A phenylalanine in a loop of the target, a DUF4160 domain-containing protein from Pseudomonadota, sits among side chains from both domains of an antibody Fv. All structures and outcomes here come from comparing computer predictions, and none is measured.

Target: MPTVLRKYGLRFHFYGFDMGEPRHIHVAGHGGTAKIWLEPIELVEAKGFNAGDLKRIMEVVTDHHGQFVEAWDEFSKSVS

Starting Fv: VH: QITLKESGPTLVKPTQTLTLTCTVSGFSLTDYEVHWIRQPPGKALEWLGVILYNGKTRYNAAFMSRLTITKDNSKNQVVLTMNNMDPVDTATYYCARIEPDILSFAYWGQGTLVTVSS VL: DIQMTQSPSSLSASVGDRVTITCKASQDIQDELAWYQQKPGKAPKLLIYDATSRYTGVPDRFSGSGYGTDFTFTISSLQPEDIATYFCQQHYRIPLTFGQGTKLEIK

A model of the two together, with the target as the first chain:
Amino acid sequence: MPTVLRKYGLRFHFYGFDMGEPRHIHVAGHGGTAKIWLEPIELVEAKGFNAGDLKRIMEVVTDHHGQFVEAWDEFSKSVS
Amino acid sequence: QITLKESGPTLVKPTQTLTLTCTVSGFSLTDYEVHWIRQPPGKALEWLGVILYNGKTRYNAAFMSRLTITKDNSKNQVVLTMNNMDPVDTATYYCARIEPDILSFAYWGQGTLVTVSS
Amino acid sequence: DIQMTQSPSSLSASVGDRVTITCKASQDIQDELAWYQQKPGKAPKLLIYDATSRYTGVPDRFSGSGYGTDFTFTISSLQPEDIATYFCQQHYRIPLTFGQGTKLEIK
């Protein structure tokens, strides 16, 4: 499950078990988890994060969007 | 305290179907996935598959034709069903959970040895 | 599938020795590698995750290094309670795969 970015004590990663889905990124850390679509950027679900954490997470996903999409496309080719 | 425990038959005849139950405690199956992993005597561990928090499953292609993983969230139970057992399927079967921050198996059941013989 | 190859398959060492075990992945897995300890009749115990990070409660004599395809697990000063089989596992892609292990004995 490749880690794409570590920031603010959070791990932004892919989850090989669901790579057949639309482009997304998983986030884990501080006792919480989240799943975020990349196109468009949209929170799918989150557990254990407060509103401030989620705002920070969505800002990171927005700021690193191109990196995450490129990494997704590269990893998806290697899985298939 | 997070625990997982495998239960089921310890002896199965060839061609029979194996059914094992993993009972979990200290976490909710609506929040975490559970994996099945087996270890033939003296050999490497083999990942069998996973059932995700939302009930979706992924299987190792080597086993997917005869493997089914299901769960009952309210009973805290994950069930492995493996059809058409063969002596080569003799192994210790584990259920395990990944810790999301580290993506590694931090929590394992004690394992149950299943012997397949006539 | 990603094959994980360990060496040596077995190792005998004295208390206080430095022990080194290697693991090679058949393709680049970055740092997505864990090390486990398994004692006879017991479930595996996680020691190292992300190739180099010690899991909670793991003594600092256990360490890991490597990136890409070549990984090393080290016990800096072997203790009697370290008798076990040690194995690596990649979590880069499915199916998740494990090394066949290194049996460690104390002489």

Binder residues carry VH or VL, and all others, such as that phenylalanine, Phe17, belong to the target. Numbering runs sequentially along each chain. The parent is the best design so far.

## Mutant 1

Q: VH Tyr53, in CDR-H2, lies against Glu45 and hydrogen-bonds to it. Would VH Tyr53His be worth keeping?

A: Yes, predicted binding improves, and this becomes the parent. Histidine keeps the hydrogen bond, and its smaller ring may fit better beside the carboxylate.

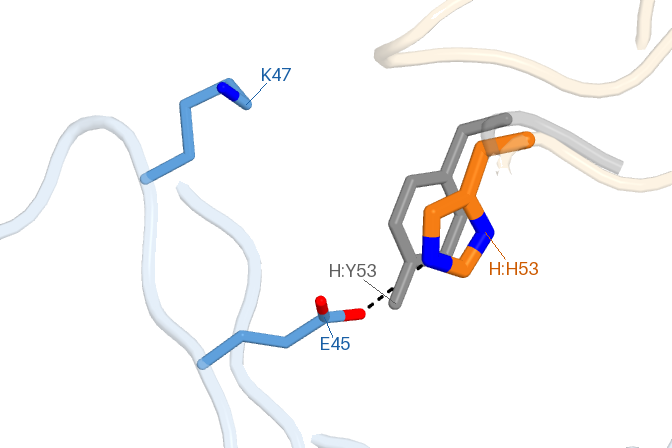
VH Tyr53His near Glu45 and Lys47, with the old side chain gray, the new one orange and target residues blue. In every panel, a dashed line is a polar contact in that particular model; the description keeps to bonds found in a majority of the models.

## Mutant 2

Q: VL Tyr92, in CDR-L3, touches Pro2 and forms a backbone-to-backbone hydrogen bond with Met1. Is VL Tyr92Arg likely to hurt?

A: No, the predicted interaction stays about the same, and the parent stands. Both contacts persist, plausibly because neither requires an aromatic ring.

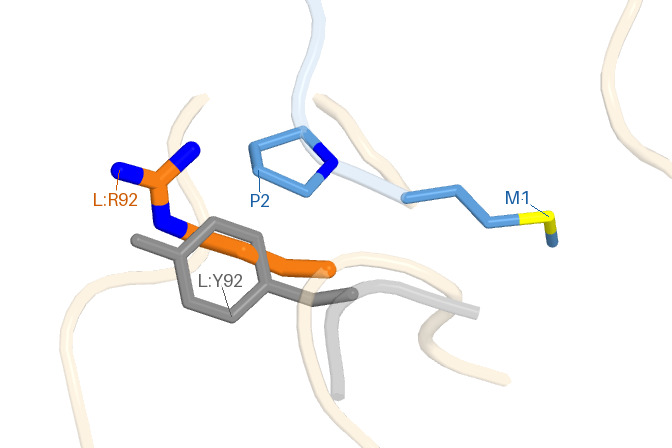
VL Tyr92Arg beside Met1 and Pro2.

## Mutant 3

Q: VL Leu96, in CDR-L3, rests against Phe17. Does VL Leu96Ile lose affinity?

A: No, predicted affinity is preserved, and the parent stays. Isoleucine still meets the ring, apparently offering an equivalent hydrophobic surface.

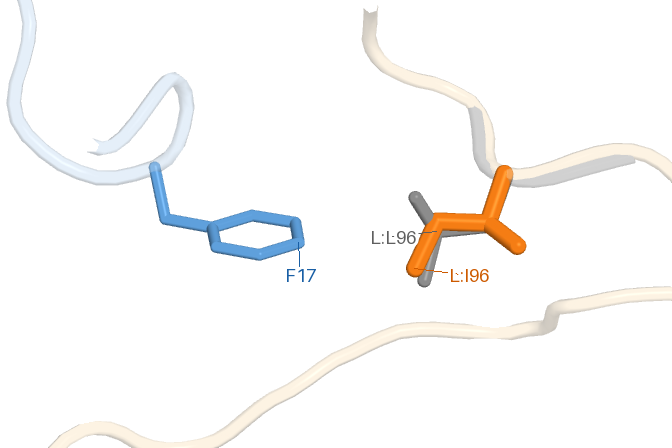
VL Leu96Ile beside Phe17.

## Mutant 4

Q: In CDR-H3, VH Pro100 touches Thr33, while VH Leu103 contacts Met1, Arg11 and His13. True or false: VH Pro100Ala with VH Leu103Asp would favor binding?

A: False; predicted binding is far worse, and the pair is dropped. The Fv cannot be placed reliably. Losing proline's rigidity or putting a charge into leucine's niche could be responsible.

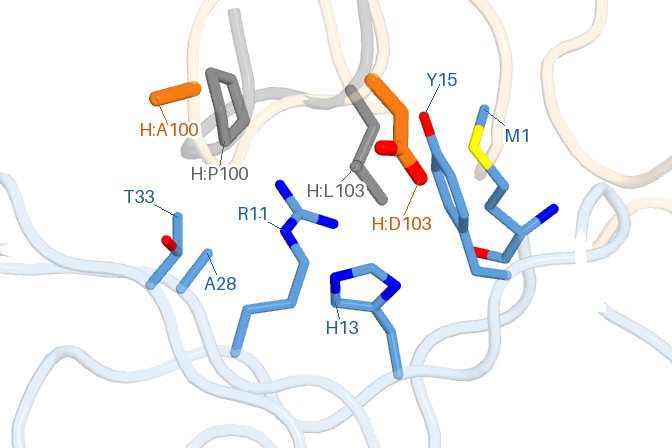
VH Pro100Ala and VH Leu103Asp laid onto the parent's pose, near Met1, Arg11, His13 and Thr33.

## Mutant 5

Q: VH Leu52 in CDR-H2 and VL Ile94 in CDR-L3 both touch Phe17. Which way does VH Leu52Tyr with VL Ile94Asn shift affinity?

A: Downward in the prediction, so the parent stays. Tyrosine finds no lasting contact, asparagine only grazes Phe17, and VH His35, VH Trp47 and VH Val50 lose that ring. So much uncompensated loss of packing probably explains the decline.

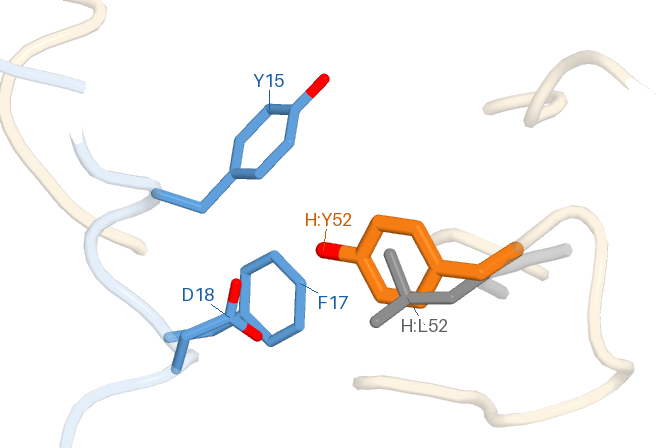
VH Leu52Tyr near Tyr15, Phe17 and Asp18.

## Mutant 6

Q: VH Arg58, in CDR-H2, touches Phe17 and hydrogen-bonds to the Gly16 and Phe17 backbone. VH Asp101, in CDR-H3, bonds to the Gly29 backbone and, through its own backbone, to Arg11. Would VH Arg58Asn with VH Asp101Glu be worth keeping?

A: Yes, modelled binding improves, and both are carried forward. Asparagine gives up the hydrogen bonds but still touches Phe17. Glutamate keeps the Arg11 bond, lies against Gly29 and bonds to the Gly31 backbone. Its longer reach may suit this loop, though neither mutation is tested alone.

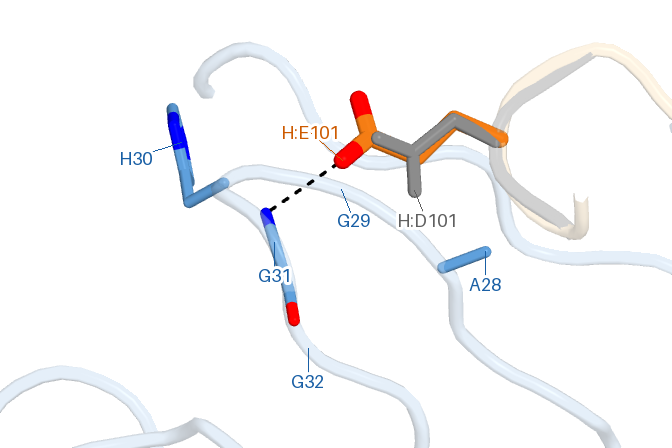
VH Asp101Glu beside the target stretch from Ala28 to Gly32.

## Mutant 7

Q: VH Asp31, in CDR-H1, forms a salt bridge with Lys47, and VL Ile94 touches Phe17. Is VH Asp31Glu with VL Ile94Met likely to hurt?

A: No, predicted binding barely changes, and neither is kept. Glutamate touches Lys47 without the bridge, and VL Leu96 loses Phe17. Methionine reaches both Met1 and Phe17, perhaps compensating.

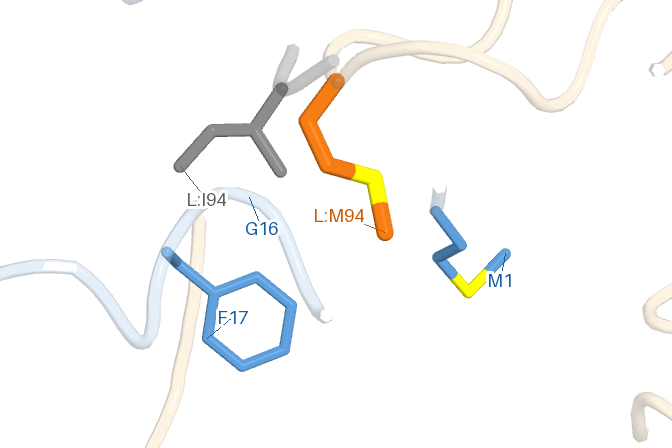
VL Ile94Met near Met1, Gly16 and Phe17.

## Mutant 8

Q: VH Leu103 nestles against Met1, Arg11 and His13. Does VH Leu103Ile lose affinity?

A: Yes, predicted affinity falls, so leucine stays. Isoleucine touches the same residues, and hydrogen bonds elsewhere are both gained and lost, so the contacts offer no clear explanation. Branching nearer the backbone may fit less well.

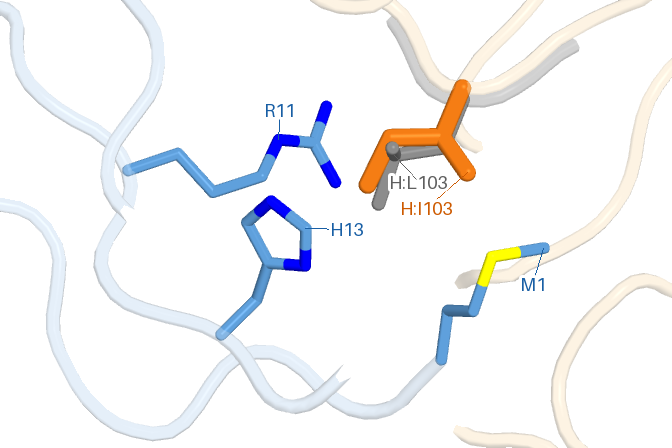
VH Leu103Ile among Met1, Arg11 and His13.

## Mutant 9

Q: VH Asp31 forms a salt bridge with Lys47, as VL Asp31 in CDR-L1 does with Arg6. True or false: VH Asp31Lys with VL Asp31Ser would favor binding?

A: False; computed binding drops sharply, no dependable complex emerges, and the parent stands. The likely cause is electrostatic, since two acids vanish and a positive charge would face Lys47.

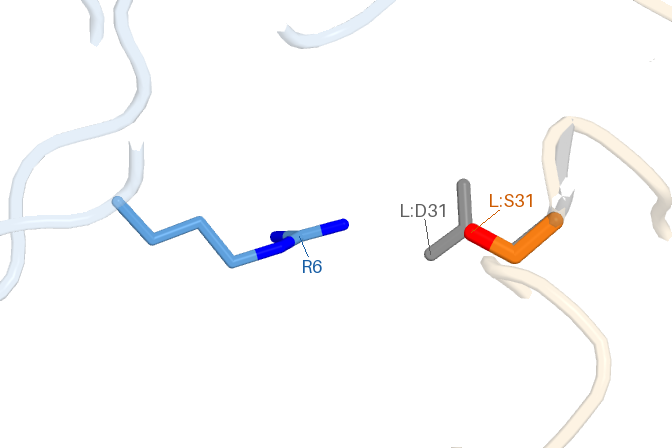
VL Asp31Ser laid onto the parent's pose, near Arg6.

## Mutant 10

Q: In CDR-H1, VH Asp31 pairs with Lys47 and VH Glu33 hydrogen-bonds to Tyr15. Which way does VH Asp31Glu with VH Glu33Asp shift affinity?

A: Neither way; predicted affinity is about level, and the parent stays. Aspartate keeps the Tyr15 bond and adds packing there, possibly offsetting the lost Lys47 bridge and reduced contact between VL Arg93 and Ser78.

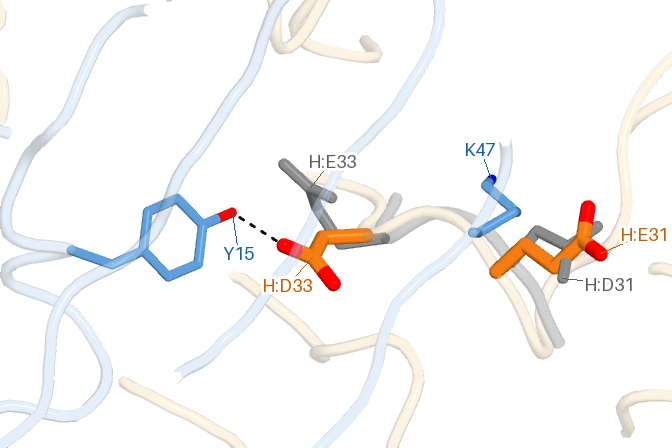
VH Asp31Glu and VH Glu33Asp near Tyr15 and Lys47.

## Mutant 11

Q: VH Leu52 and VL Ile94 both lean on Phe17. Would VH Leu52Asp with VL Ile94Tyr be worth keeping?

A: Not especially; modelled binding barely changes, so neither is adopted. Aspartate has no stable partner, and Phe17 loses several contacts. However, tyrosine meets Met1 and Gly16, and VH Lys56 gains a salt bridge to Asp18, which may repay the loss.

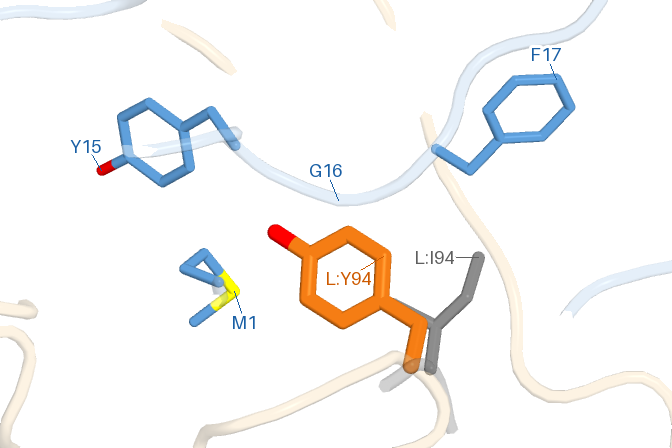
VL Ile94Tyr near Met1, Tyr15, Gly16 and Phe17.

## Mutant 12

Q: VL Tyr92 now contacts Phe75 as well as Met1 and Pro2. Its neighbor VL Arg93 touches and hydrogen-bonds to the target helix at Phe75 and Ser78. Is VL Tyr92Met with VL Arg93Val likely to hurt?

A: Yes, predicted binding weakens, and the pair is dropped. Methionine keeps Met1 and Pro2 but loses Phe75, while valine touches only Val79. The lost hydrogen bonds to the helix may matter, though either mutation could contribute.

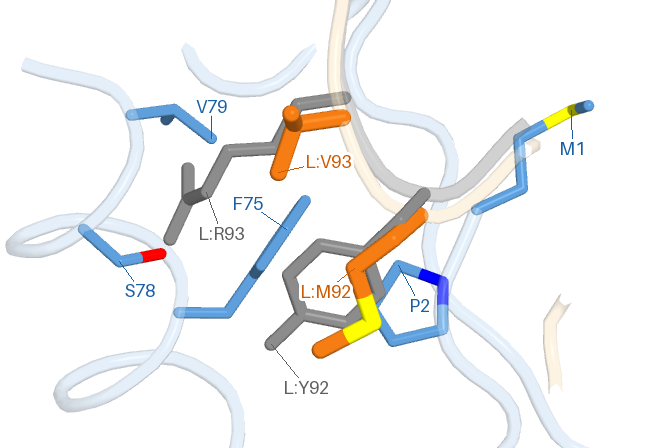
VL Tyr92Met and VL Arg93Val near Met1, Pro2, Phe75, Ser78 and Val79.

## Mutant 13

Q: VH Glu33 hydrogen-bonds to Tyr15. Does VH Glu33Lys lose affinity?

A: Yes, the predicted loss is large, and the parent stands. No trustworthy placement is found. Lysine reverses the charge and its side chain cannot accept a hydrogen bond from the tyrosine hydroxyl, which probably explains the result.

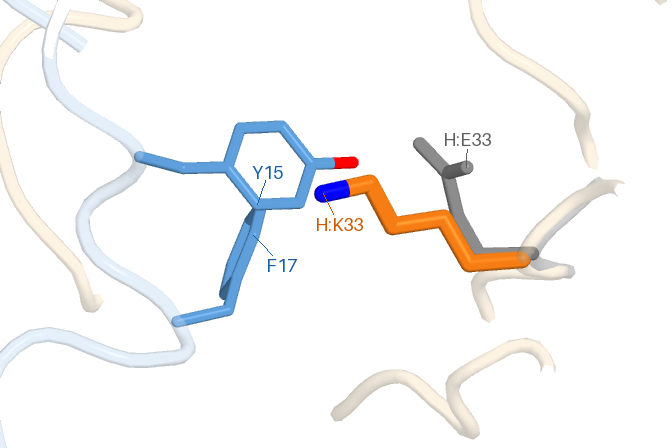
VH Glu33Lys laid onto the parent's pose, near Tyr15 and Phe17.

## Mutant 14

Q: VL Asp50, in CDR-L2, forms salt bridges with Arg6 and Arg11. True or false: VL Asp50Val would favor binding?

A: False; it strongly disfavors predicted binding and is discarded. Valine makes no consistent contact, and CDR-H3 loses its Thr33 contact and Arg11 hydrogen bond. Depriving both arginines of their shared counter-charge seems to unsettle the wider interface.

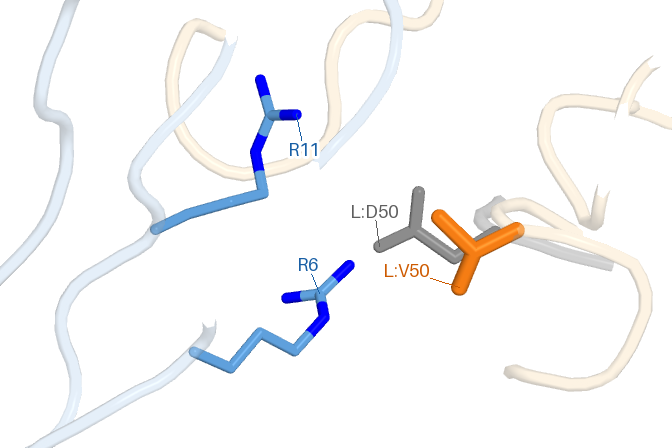
VL Asp50Val near Arg6 and Arg11.

## Mutant 15

Q: VL Asp50 bridges Arg6 and Arg11, and VL Arg93 bonds to Phe75 and Ser78. Which way does VL Asp50Asn with VL Arg93Tyr shift affinity?

A: Steeply downward in the prediction, so the parent stays. Asparagine merely brushes Arg6, and tyrosine lies against Phe75 and Val79 without hydrogen bonds. Aspartate's shape without its charge is probably insufficient, though the tyrosine may share the blame.

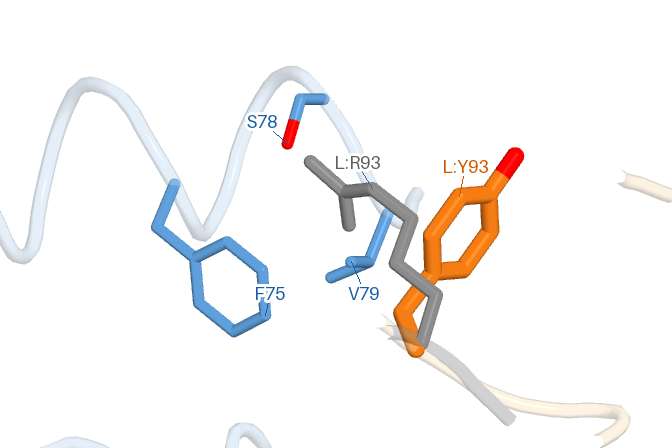
VL Arg93Tyr near Phe75, Ser78 and Val79.

## Mutant 16

Q: VH Glu33 bonds to Tyr15, and VL Ile94 touches Phe17. Would VH Glu33Asp with VL Ile94Val be worth keeping?

A: Yes, computed binding improves, and this becomes the parent. Aspartate both bonds to and presses against Tyr15, and valine meets Gly16 and Phe17, although VH Leu52 loses Phe17. Shorter side chains may seat this loop more snugly, but their separate contributions are unknown.

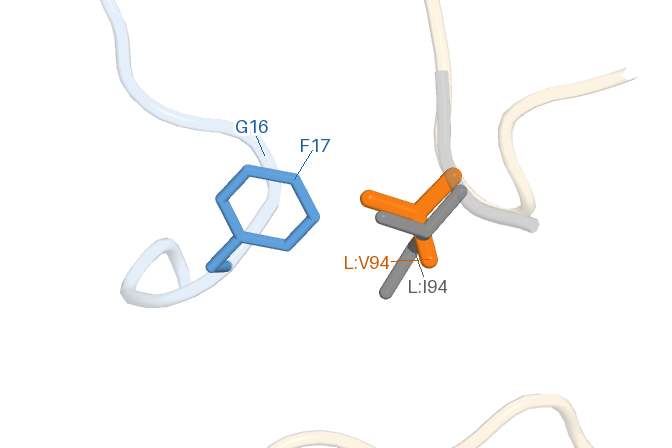
VL Ile94Val beside Gly16 and Phe17.

## Mutant 17

Q: VH Leu103 contacts Met1, Arg11 and His13, while VL Asp50 pairs with Arg6 and Arg11. Is VH Leu103Met with VL Asp50Trp likely to hurt?

A: Yes, predicted binding suffers badly, and neither is kept. Methionine touches Met1 and Tyr15, while tryptophan rests on Arg11. The missing salt bridges are a likely cause, perhaps compounded by the altered CDR-H3 packing.

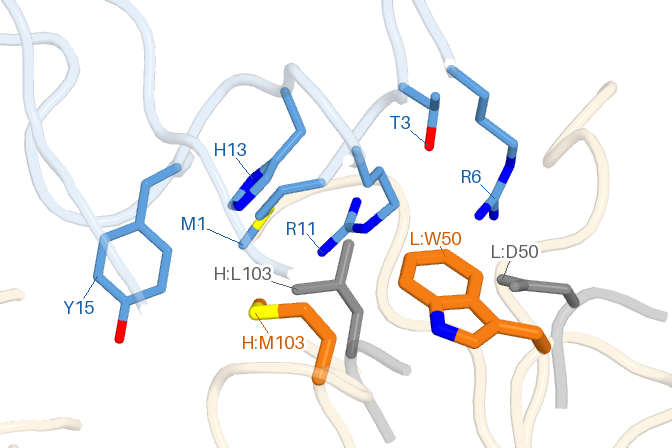
VH Leu103Met and VL Asp50Trp near Met1, Arg6, Arg11, His13 and Tyr15.

## What the predictions favor

Mutant 16 is the best overall, with far better predicted binding than the start. It carries VH Glu33Asp, VH Tyr53His, VH Arg58Asn, VH Asp101Glu and VL Ile94Val.

Final Fv: VH: QITLKESGPTLVKPTQTLTLTCTVSGFSLTDYDVHWIRQPPGKALEWLGVILHNGKTNYNAAFMSRLTITKDNSKNQVVLTMNNMDPVDTATYYCARIEPEILSFAYWGQGTLVTVSS VL: DIQMTQSPSSLSASVGDRVTITCKASQDIQDELAWYQQKPGKAPKLLIYDATSRYTGVPDRFSGSGYGTDFTFTISSLQPEDIATYFCQQHYRVPLTFGQGTKLEIK

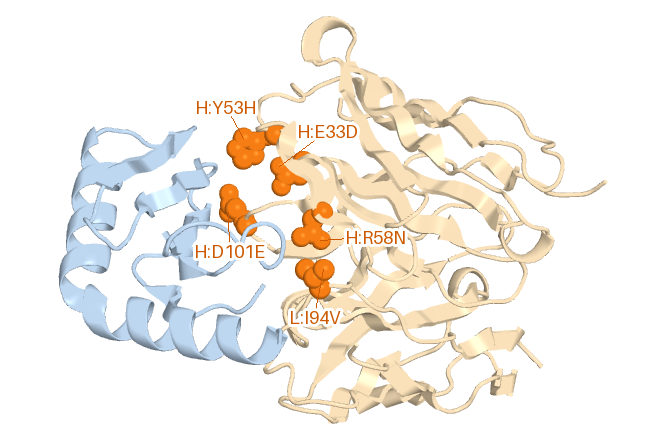
The final complex, with the target pale blue, the binder pale orange and side chains that differ from the start as orange spheres.

The predictions favor acids facing the target's basic residues, most clearly VL Asp50 at Arg6 and Arg11, with VL Asp31 near Arg6 and VH Asp31 near Lys47. Tyr15 also suits an acid, as in VH Asp33. Other favored hydrogen-bonding partners are VH His53 for Glu45, VH Glu101 for the Gly31 backbone and VL Arg93 for the helix, the last two judged only from paired mutations.

The favored packing puts VH Leu103 against Met1, Arg11 and His13, and surrounds Phe17 with a largely hydrophobic pocket of VH His35, VH Trp47, VH Val50, VH Asn58, VL Val94 and VL Leu96. VL positions 92, 94 and 96 allow some variety. The predictions argue against neutralizing or reversing the interface acids, replacing VH Leu103 even with isoleucine, and giving up contacts with Phe17 or the helix without compensation.